# Editing a nanobody against YlqD

The target is the YlqD protein from Sinobaca: MNIIKKVTVKHVLTESLREKMLADFGKQKKKLQTEIEQLRFQLQKYKKSNGQSNQQAVDRLGQEAKKREDKNDKLDKQITRLKDLAVGTEISFGQVDQVKDVQVGDAWIGGSREEIIVKDQRVIEIRAVEAEDTNGMV

The starting nanobody, numbered sequentially along its chain: QVQLQESGGGLVQPGGSLRLSCAASGSDTNIVVMGWYRQAPGKQRELVAAILGSFLTNYADSVKGRFTISRDNAKNTVYLQMNSLKPEDTAVYYCTAWDLDTLEEYWGQGTQVTVSS

The two are predicted to dock like this:
């Protein structure tokens, strides 16, 4: 009898993958910096050209700039975290179906899971994960 | 923690298009993978598409060439552009996100997509 089991796919963090992820964060950071500069420019214009009638616009622009500055600071922490993350860290990235044949007399596999480990587009390991037997040495 | 909100589901005719979106919210998130799964009545949940960052994608064979996943990392928002829709695409579509700090996967509540004449 065939059953379907879900198998987690994990990607190994390599220096190549790290560099791509860091470049991605860099694009986000550049976009945020551009938006911050535009908001700061608009804020300065309103402060210089008109005081009281523009106060709500000044407050709104200030809050929008602060929001993006906070995101930029969070992004710096994320970049630092990624730079410090060990090569070999496993990143969960999708699932696939495994067809498994089960016969009368087989050991029951209902609590077991399998993981496919991918490194630089190659499958390097197919790992069994069982709650009691394979991970008893936690 | 991470909260996911899907939108863009609905009823569409065969051959039509829909665009799903999903925004992740929550404090101190570090989401690096987002994706879409679907479950049709009487079937197992299956991967539709996943994206790491904005550059590494994975698609189910059944949707390749018709669906496109993309992501706005600054907004922690993932999109699924679904073109050339077929009745077999009818399902509840779930958004997922994986956080690098917690190493946990989070799921949305799902949005219904129905493809019928």
């Amino acid at each position: 009898m065939n059953i379907i089991k879900k198998v987690t796919v994990k990607h190994v963090l390599t220096e190549s993958l790290r560099e791509k992820m860091l470049a991605d964060f860099g694009k986000q950071k550049k976009k945020l910096q551009t938006e911050i500069e535009q908001l700061r420019f608009q804020l300065q214009k309103y402060k210089k050209s008109n005081g009281q009638s523009n106060q709500q616009a000044v407050d709104r622009l200030g809050q929008e700039a602060k929001k993006r500055e906070d995101k930029n600071d969070k992004l710096d922490k994320q970049i630092t975290r990624l730079k410090d993350l060990a090569v070999g860290t496993e990143i969960s990235f999708g699932q696939v179906d495994q067809v498994k044949d089960v016969q009368v007399g087989d050991a029951w596999i209902g609590g077991s899971r399998e993981e496919i480990i991918v490194k630089d587009q190659r499958v390097i390991e197919i790992r069994a994960v069982e709650a009691e037997d394979t991970n008893g040495m936690v | 923690q991470v909260q996911l909100q899907e939108s863009g589901g609905g009823l569409v005719q065969p051959g039509g298009s829909l665009r799903l979106s999903c925004a992740a919210s929550g404090s101190d998130t570090n989401i690096v993978v987002m994706g879409w799964y679907r479950q049709a009545p009487g079937k197992q949940r299956e991967l539709v598409a996943a994206i790491l960052g904005s550059f590494l994608t994975n698609y189910a064979d059944s949707v390749k060439g018709r669906f496109t996943i993309s992501r706005d990392n600054a907004k922690n928002t993932v999109y699924l552009q679904m073109n050339s829709l077929k009745p077999e695409d009818t399902a509840v579509y779930y958004c997922t996100a994986w956080d690098l700090d917690t190493l946990e996967e989070y799921w949305g509540q799902g949005t219904q997509v129905t493809v019928s004449s």

All structures and binding outcomes here are computed predictions, with no experiment behind them.

## Mutant 1: position 33

Tyrosine in place of Val33 makes predicted binding much weaker. In the starting design, our first template, this CDR1 valine rests against the target's Phe93. With tyrosine, no reliable pose emerges, perhaps because the larger ring does not fit.

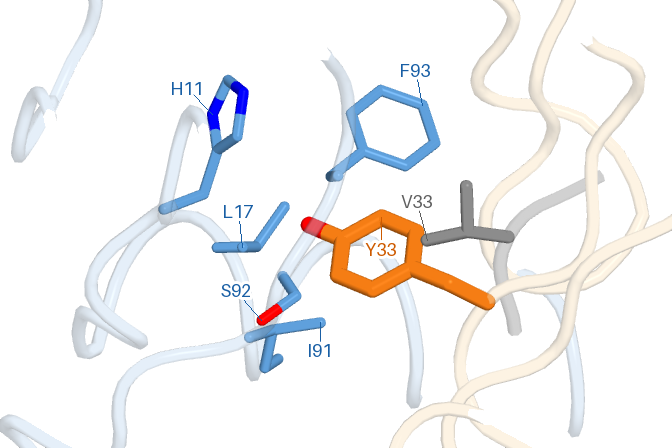
Tyrosine (orange) in place of Val33 (gray), with target residues including Ile91, Ser92 and Phe93 in blue. Here and below, any dashes link polar atoms that lie close in one sampled model; a bond that most other predictions lack is treated as absent in the text.

## Mutant 2: positions 56 and 101

It seems that tryptophan in place of Leu56 and glutamine in place of Asp101 are together very unfavorable to predicted binding. In the template, Leu56 touches target Phe93 and Asp101 forms a salt bridge with target Arg81. The mutant cannot be placed with confidence, and neither edit can be blamed alone.

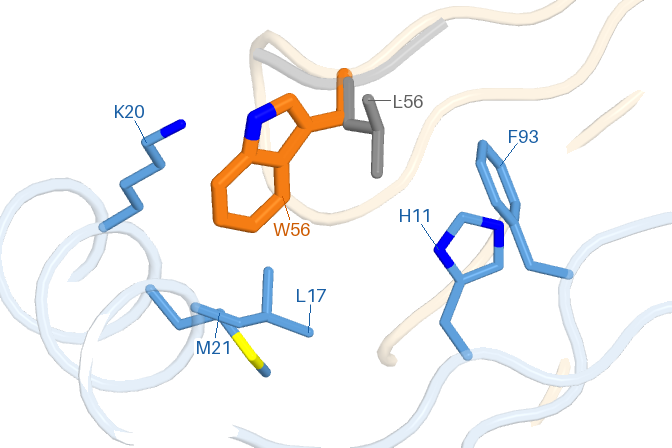
Tryptophan in place of Leu56, overlaid on the template's pose near target Leu17, Met21 and Phe93.

## Mutant 3: position 29

Phenylalanine in place of Thr29 probably improves binding, according to the prediction. The threonine in CDR1 has no steady partner, and the new ring only grazes target Gln78, so the contacts do not explain the gain. This mutant becomes the template.

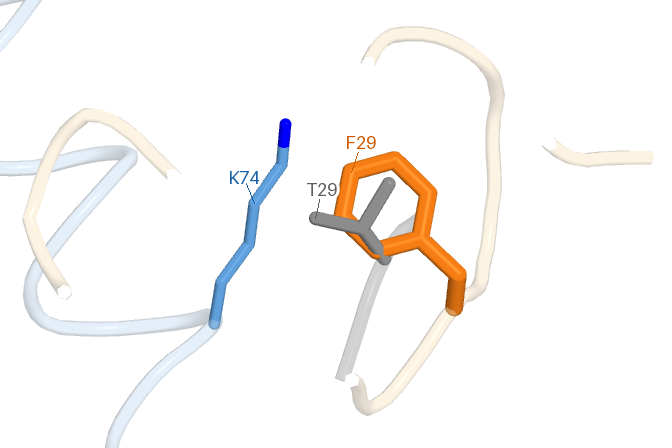
Phenylalanine in place of Thr29, shown with target Lys74.

## Mutant 4: positions 33 and 100

The thing to know about serine in place of Val33 and isoleucine in place of Leu100 is that they weaken the modelled interaction. Serine trades nonpolar contact with target Phe93 for a hydrogen bond to the backbone of target Ser92. In CDR3, isoleucine keeps target Leu85 and adds Thr89 and Ile91. Meanwhile, the binder's Leu52 and Phe55 lose target Met21 and Leu17, respectively. The lost packing may outweigh the gains.

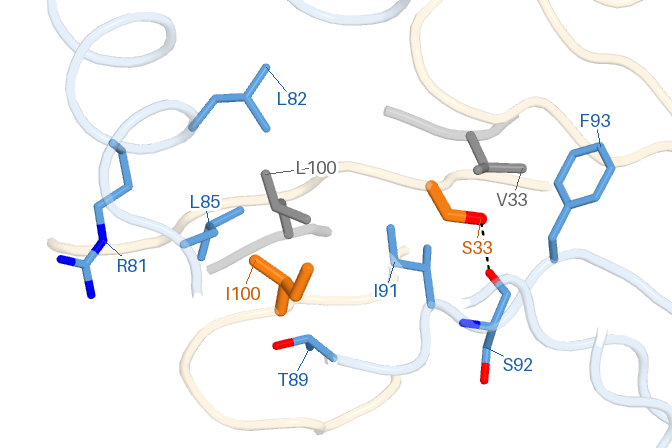
Isoleucine in place of Leu100 and serine in place of Val33, near target Leu85, Ser92 and Phe93.

## Mutant 5: position 55

Methionine in place of Phe55 makes computed binding weaker. The CDR2 ring lies across Leu17, Lys20, Met21 and Asp24 on a target helix, whereas methionine keeps only Asp24. A flexible chain, though hydrophobic, apparently covers this surface less well than a flat ring.

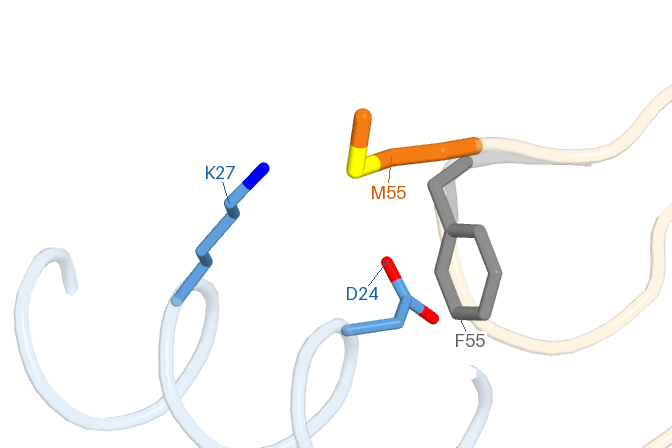
Methionine in place of Phe55 near target Asp24 and Lys27, with the template overlaid on the new pose.

## Mutant 6: position 33

Alanine in place of Val33 seems unfavorable to predicted binding. Alanine scarcely reaches target Phe93, and the binder's Leu52 loses target Met21. Since tyrosine also fares poorly, the site appears to suit a nonpolar side chain of about valine's size.

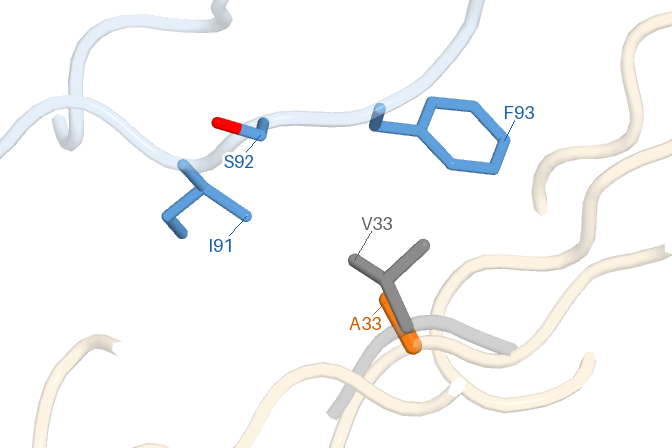
Alanine in place of Val33, beside target Ile91, Ser92 and Phe93.

## Mutant 7: positions 50, 58 and 101

Tyrosine in place of Ala50, leucine in place of Asn58 and tryptophan in place of Asp101 are expected to impair binding severely. The template's Ala50 and Asn58 both meet target Phe93, while its Asp101 pairs with target Arg81. Crowding is plausible, but without a dependable pose the cause stays open.

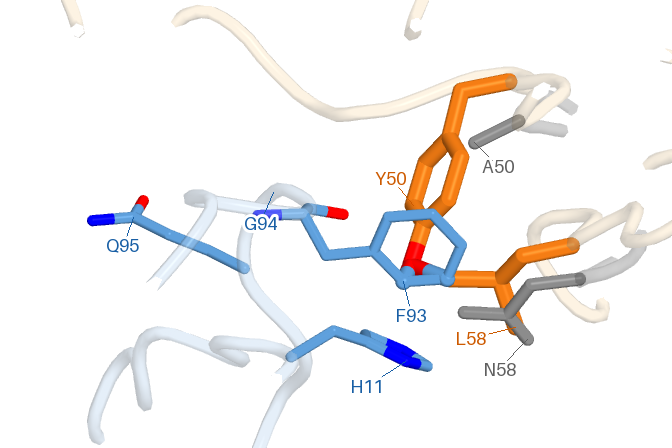
Tyrosine in place of Ala50 and leucine in place of Asn58, near target His11, Phe93 and Gln95.

## Mutant 8: positions 56 and 98

The thing to know about glutamate in place of Leu56 and leucine in place of Trp98 is that they leave the predicted interaction about the same. Glutamate still leans on target Phe93, presumably through its carbon stem. Leucine keeps the target's Ile91 and Ser92 but loses Glu90, and the binder's Asp28 gains a salt bridge with target Arg81. Neither edit is kept.

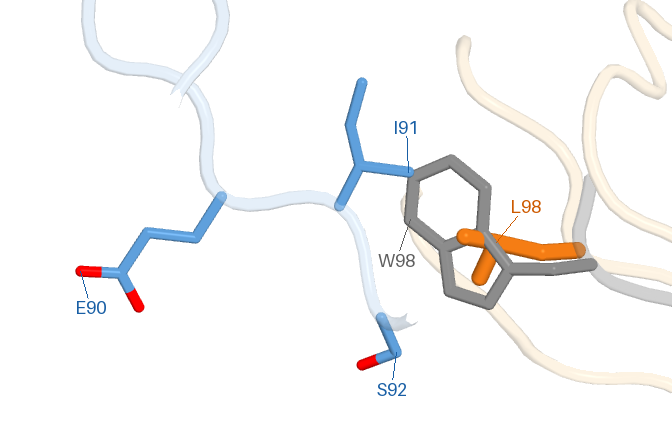
Leucine in place of Trp98, beside target Glu90, Ile91 and Ser92.

## Mutant 9: positions 54, 58 and 103

Glycine in place of Ser54, arginine in place of Asn58 and phenylalanine in place of Leu103 make predicted binding stronger. Glycine loses serine's side-chain hydrogen bond to target Asp24 but retains the backbone one. Arginine preserves the packing with target Phe93 and, with its longer reach, adds hydrogen bonds to that residue's backbone and to target His11. Phenylalanine settles against target Thr89, which leucine only brushes. The credit cannot be divided, and all three edits enter the template.

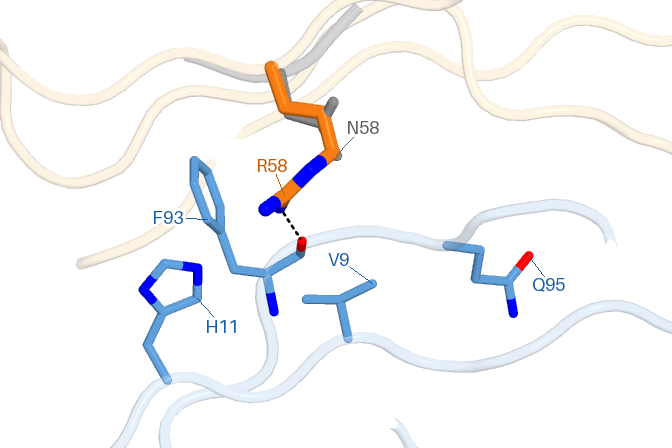
Arginine in place of Asn58, with target Val9, His11, Phe93 and Gln95.

## Mutant 10: positions 54 and 101

It seems that serine in place of Gly54 and asparagine in place of Asp101 are favorable to modelled binding. Serine restores the side-chain hydrogen bond to target Asp24. Neutral asparagine gives up the salt bridge and hardly touches target Arg81, which instead bonds to the backbone of the binder's Leu100. The backbone of the binder's Phe29 also gains a hydrogen bond to target Gln78. Both edits are carried forward, so the salt bridge looks dispensable here.

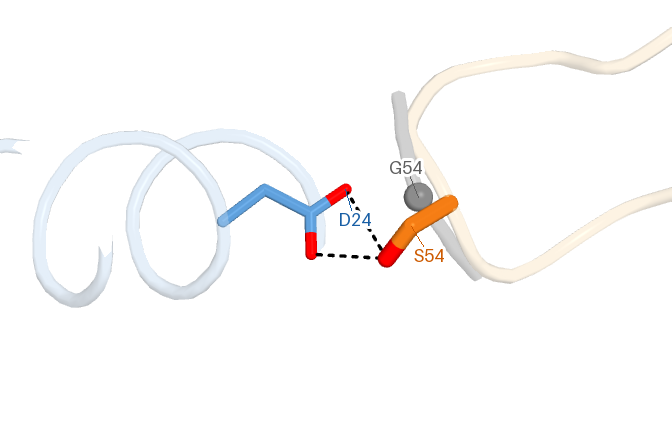
Serine in place of Gly54, beside target Asp24.

## Mutant 11: positions 54 and 55

Alanine in place of Ser54 and leucine in place of Phe55 probably impair binding greatly, going by the prediction. They remove the hydroxyl that bonds to target Asp24 and the ring that covers the adjoining helix surface. Either loss could matter, and there is no trustworthy pose to inspect.

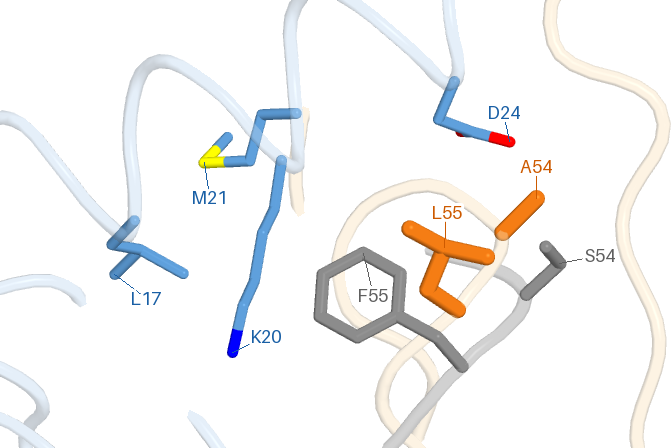
Leucine in place of Phe55 and alanine in place of Ser54, near target Leu17, Lys20, Met21 and Asp24.

## Mutant 12: positions 50 and 55

The thing to know about methionine in place of Ala50 and aspartate in place of Phe55 is that they sharply weaken the computed interaction. No convincing complex forms. Methionine may crowd target Phe93 where alanine fits, while aspartate would replace the ring's helix contacts with a negative charge near target Asp24.

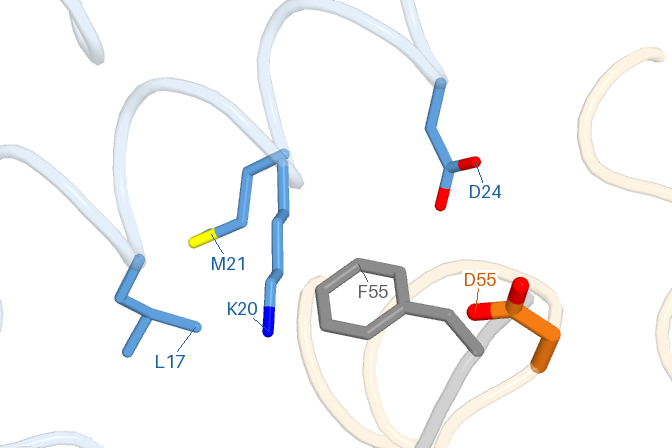
Aspartate in place of Phe55, overlaid on the template's pose near target Leu17, Lys20, Met21 and Asp24.

## Mutant 13: positions 32 and 56

Threonine in place of Val32 and valine in place of Leu56 make predicted binding far weaker. The original side chains touch the target's Met21 and Phe93, respectively. Threonine brings a hydroxyl to a nonpolar contact and valine has less reach than leucine, but the pose is too uncertain to confirm either explanation.

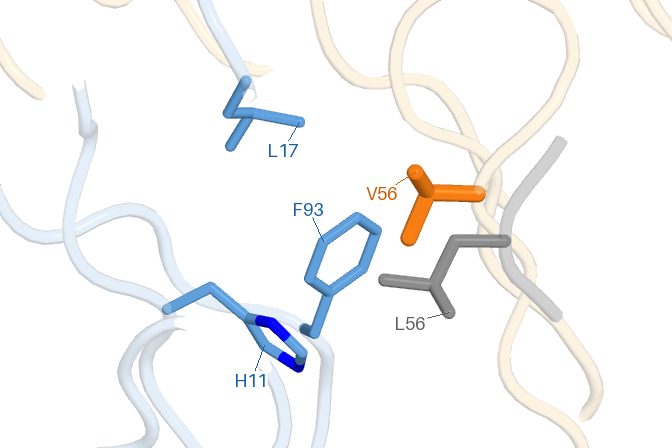
Valine in place of Leu56, near target His11, Leu17 and Phe93.

## Mutant 14: position 29

Threonine in place of Phe29 seems inconsequential for predicted binding. Both residues bond to target Gln78 through their backbone, which needs no particular side chain. The ring's earlier advantage is not evident in this template, though Phe29 stays.

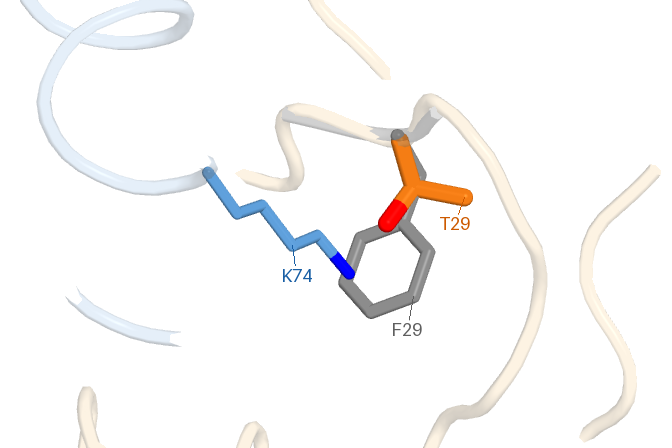
Threonine in place of Phe29, shown with target Lys74.

## Mutant 15: positions 30 and 103

Glycine in place of Asn30 and leucine in place of Phe103 are expected to make little difference to binding. Glycine loses asparagine's hydrogen bond and most of its contact with target Gln78. Leucine keeps target Thr89 and adds Leu85, while the binder's framework Glu46 gains a salt bridge with target Lys6. Gains and losses may cancel, and the template is unchanged.

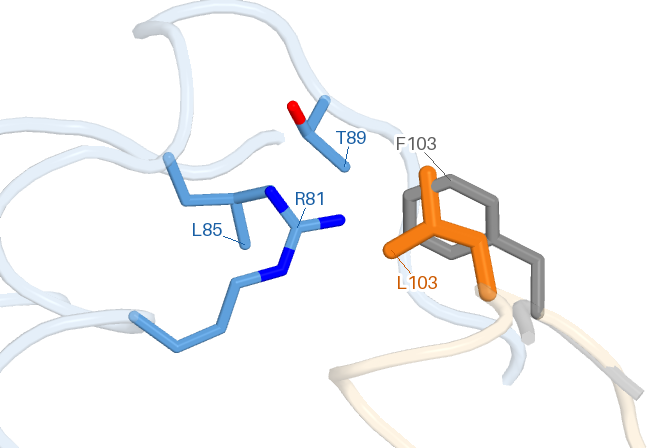
Leucine in place of Phe103, near target Arg81, Leu85 and Thr89.

## Mutant 16: position 55

The thing to know about tyrosine in place of Phe55 is that it weakens the predicted interaction. The ring still meets the target's Lys20 and Asp24 but loses its Leu17 and Met21. The added hydroxyl probably suits that greasy part of the helix poorly.

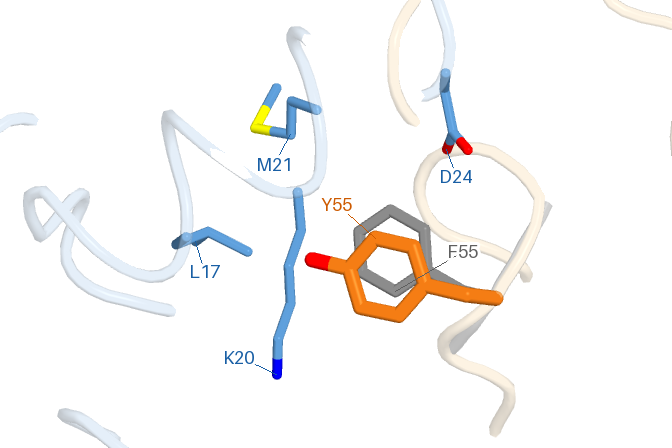
Tyrosine in place of Phe55, with target Leu17, Lys20, Met21 and Asp24.

## Mutant 17: positions 58, 101 and 103

Asparagine in place of Arg58, leucine in place of Asn101 and leucine in place of Phe103 make modelled binding much weaker. Asparagine still touches target Phe93 but loses the bond to its backbone and the contact with target Val9. The binder's Leu101 gains a backbone hydrogen bond to target Arg81, but its Leu103 only skims the surface and its Val33 loses target Phe93. Leucine at 103 is tolerated in mutant 15, which points toward the other edits or the combination.

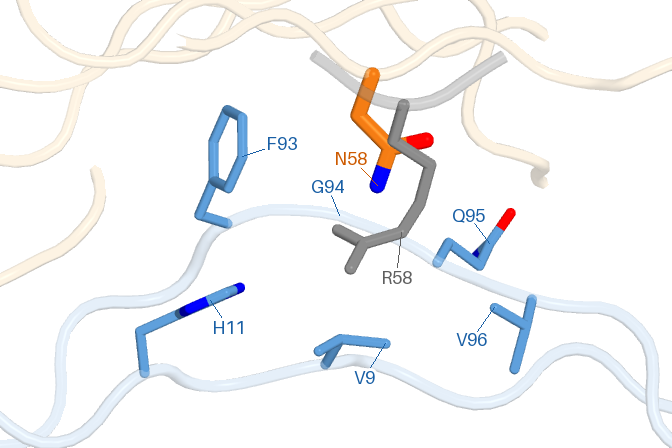
Asparagine in place of Arg58, near target Val9, His11 and Phe93.

## The final design and its lessons

The best design is mutant 10: QVQLQESGGGLVQPGGSLRLSCAASGSDFNIVVMGWYRQAPGKQRELVAAILGSFLTRYADSVKGRFTISRDNAKNTVYLQMNSLKPEDTAVYYCTAWDLNTFEEYWGQGTQVTVSS

It differs from the start at Phe29, Arg58, Asn101 and Phe103, and is predicted to bind far better, with a confidently modelled interface.

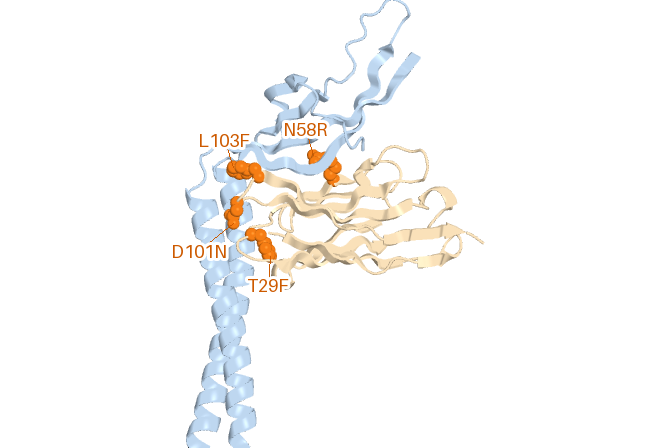
The final complex, with the target pale blue, the binder pale orange and side chains that differ from the start as orange spheres.

The predictions favor a binder that surrounds Phe93 on the target's strand with closely fitted side chains: Val33, Ala50, Leu52, Leu56 and Arg58. Valine at 33 beats both smaller and larger replacements. Arginine at 58 offers packing and hydrogen bonding together, although its contribution is never isolated.

Against the target helix spanning Leu17 to Asp24, they favor a nonpolar aromatic ring at binder position 55, where phenylalanine beats methionine and tyrosine. Nearby, the binder's Ser54 offers a hydroxyl to target Asp24, and its Val32 covers target Met21. CDR3 adds hydrophobic contact through Trp98, Leu100 and Phe103, and appears not to need a charge at 101.

Binder positions 29, 30, 98 and 103 show some latitude in the combinations tried. The predictions argue against resizing Val33 or replacing Phe55 and, more tentatively because those edits come in groups, against adding bulk at binder positions 50 and 56.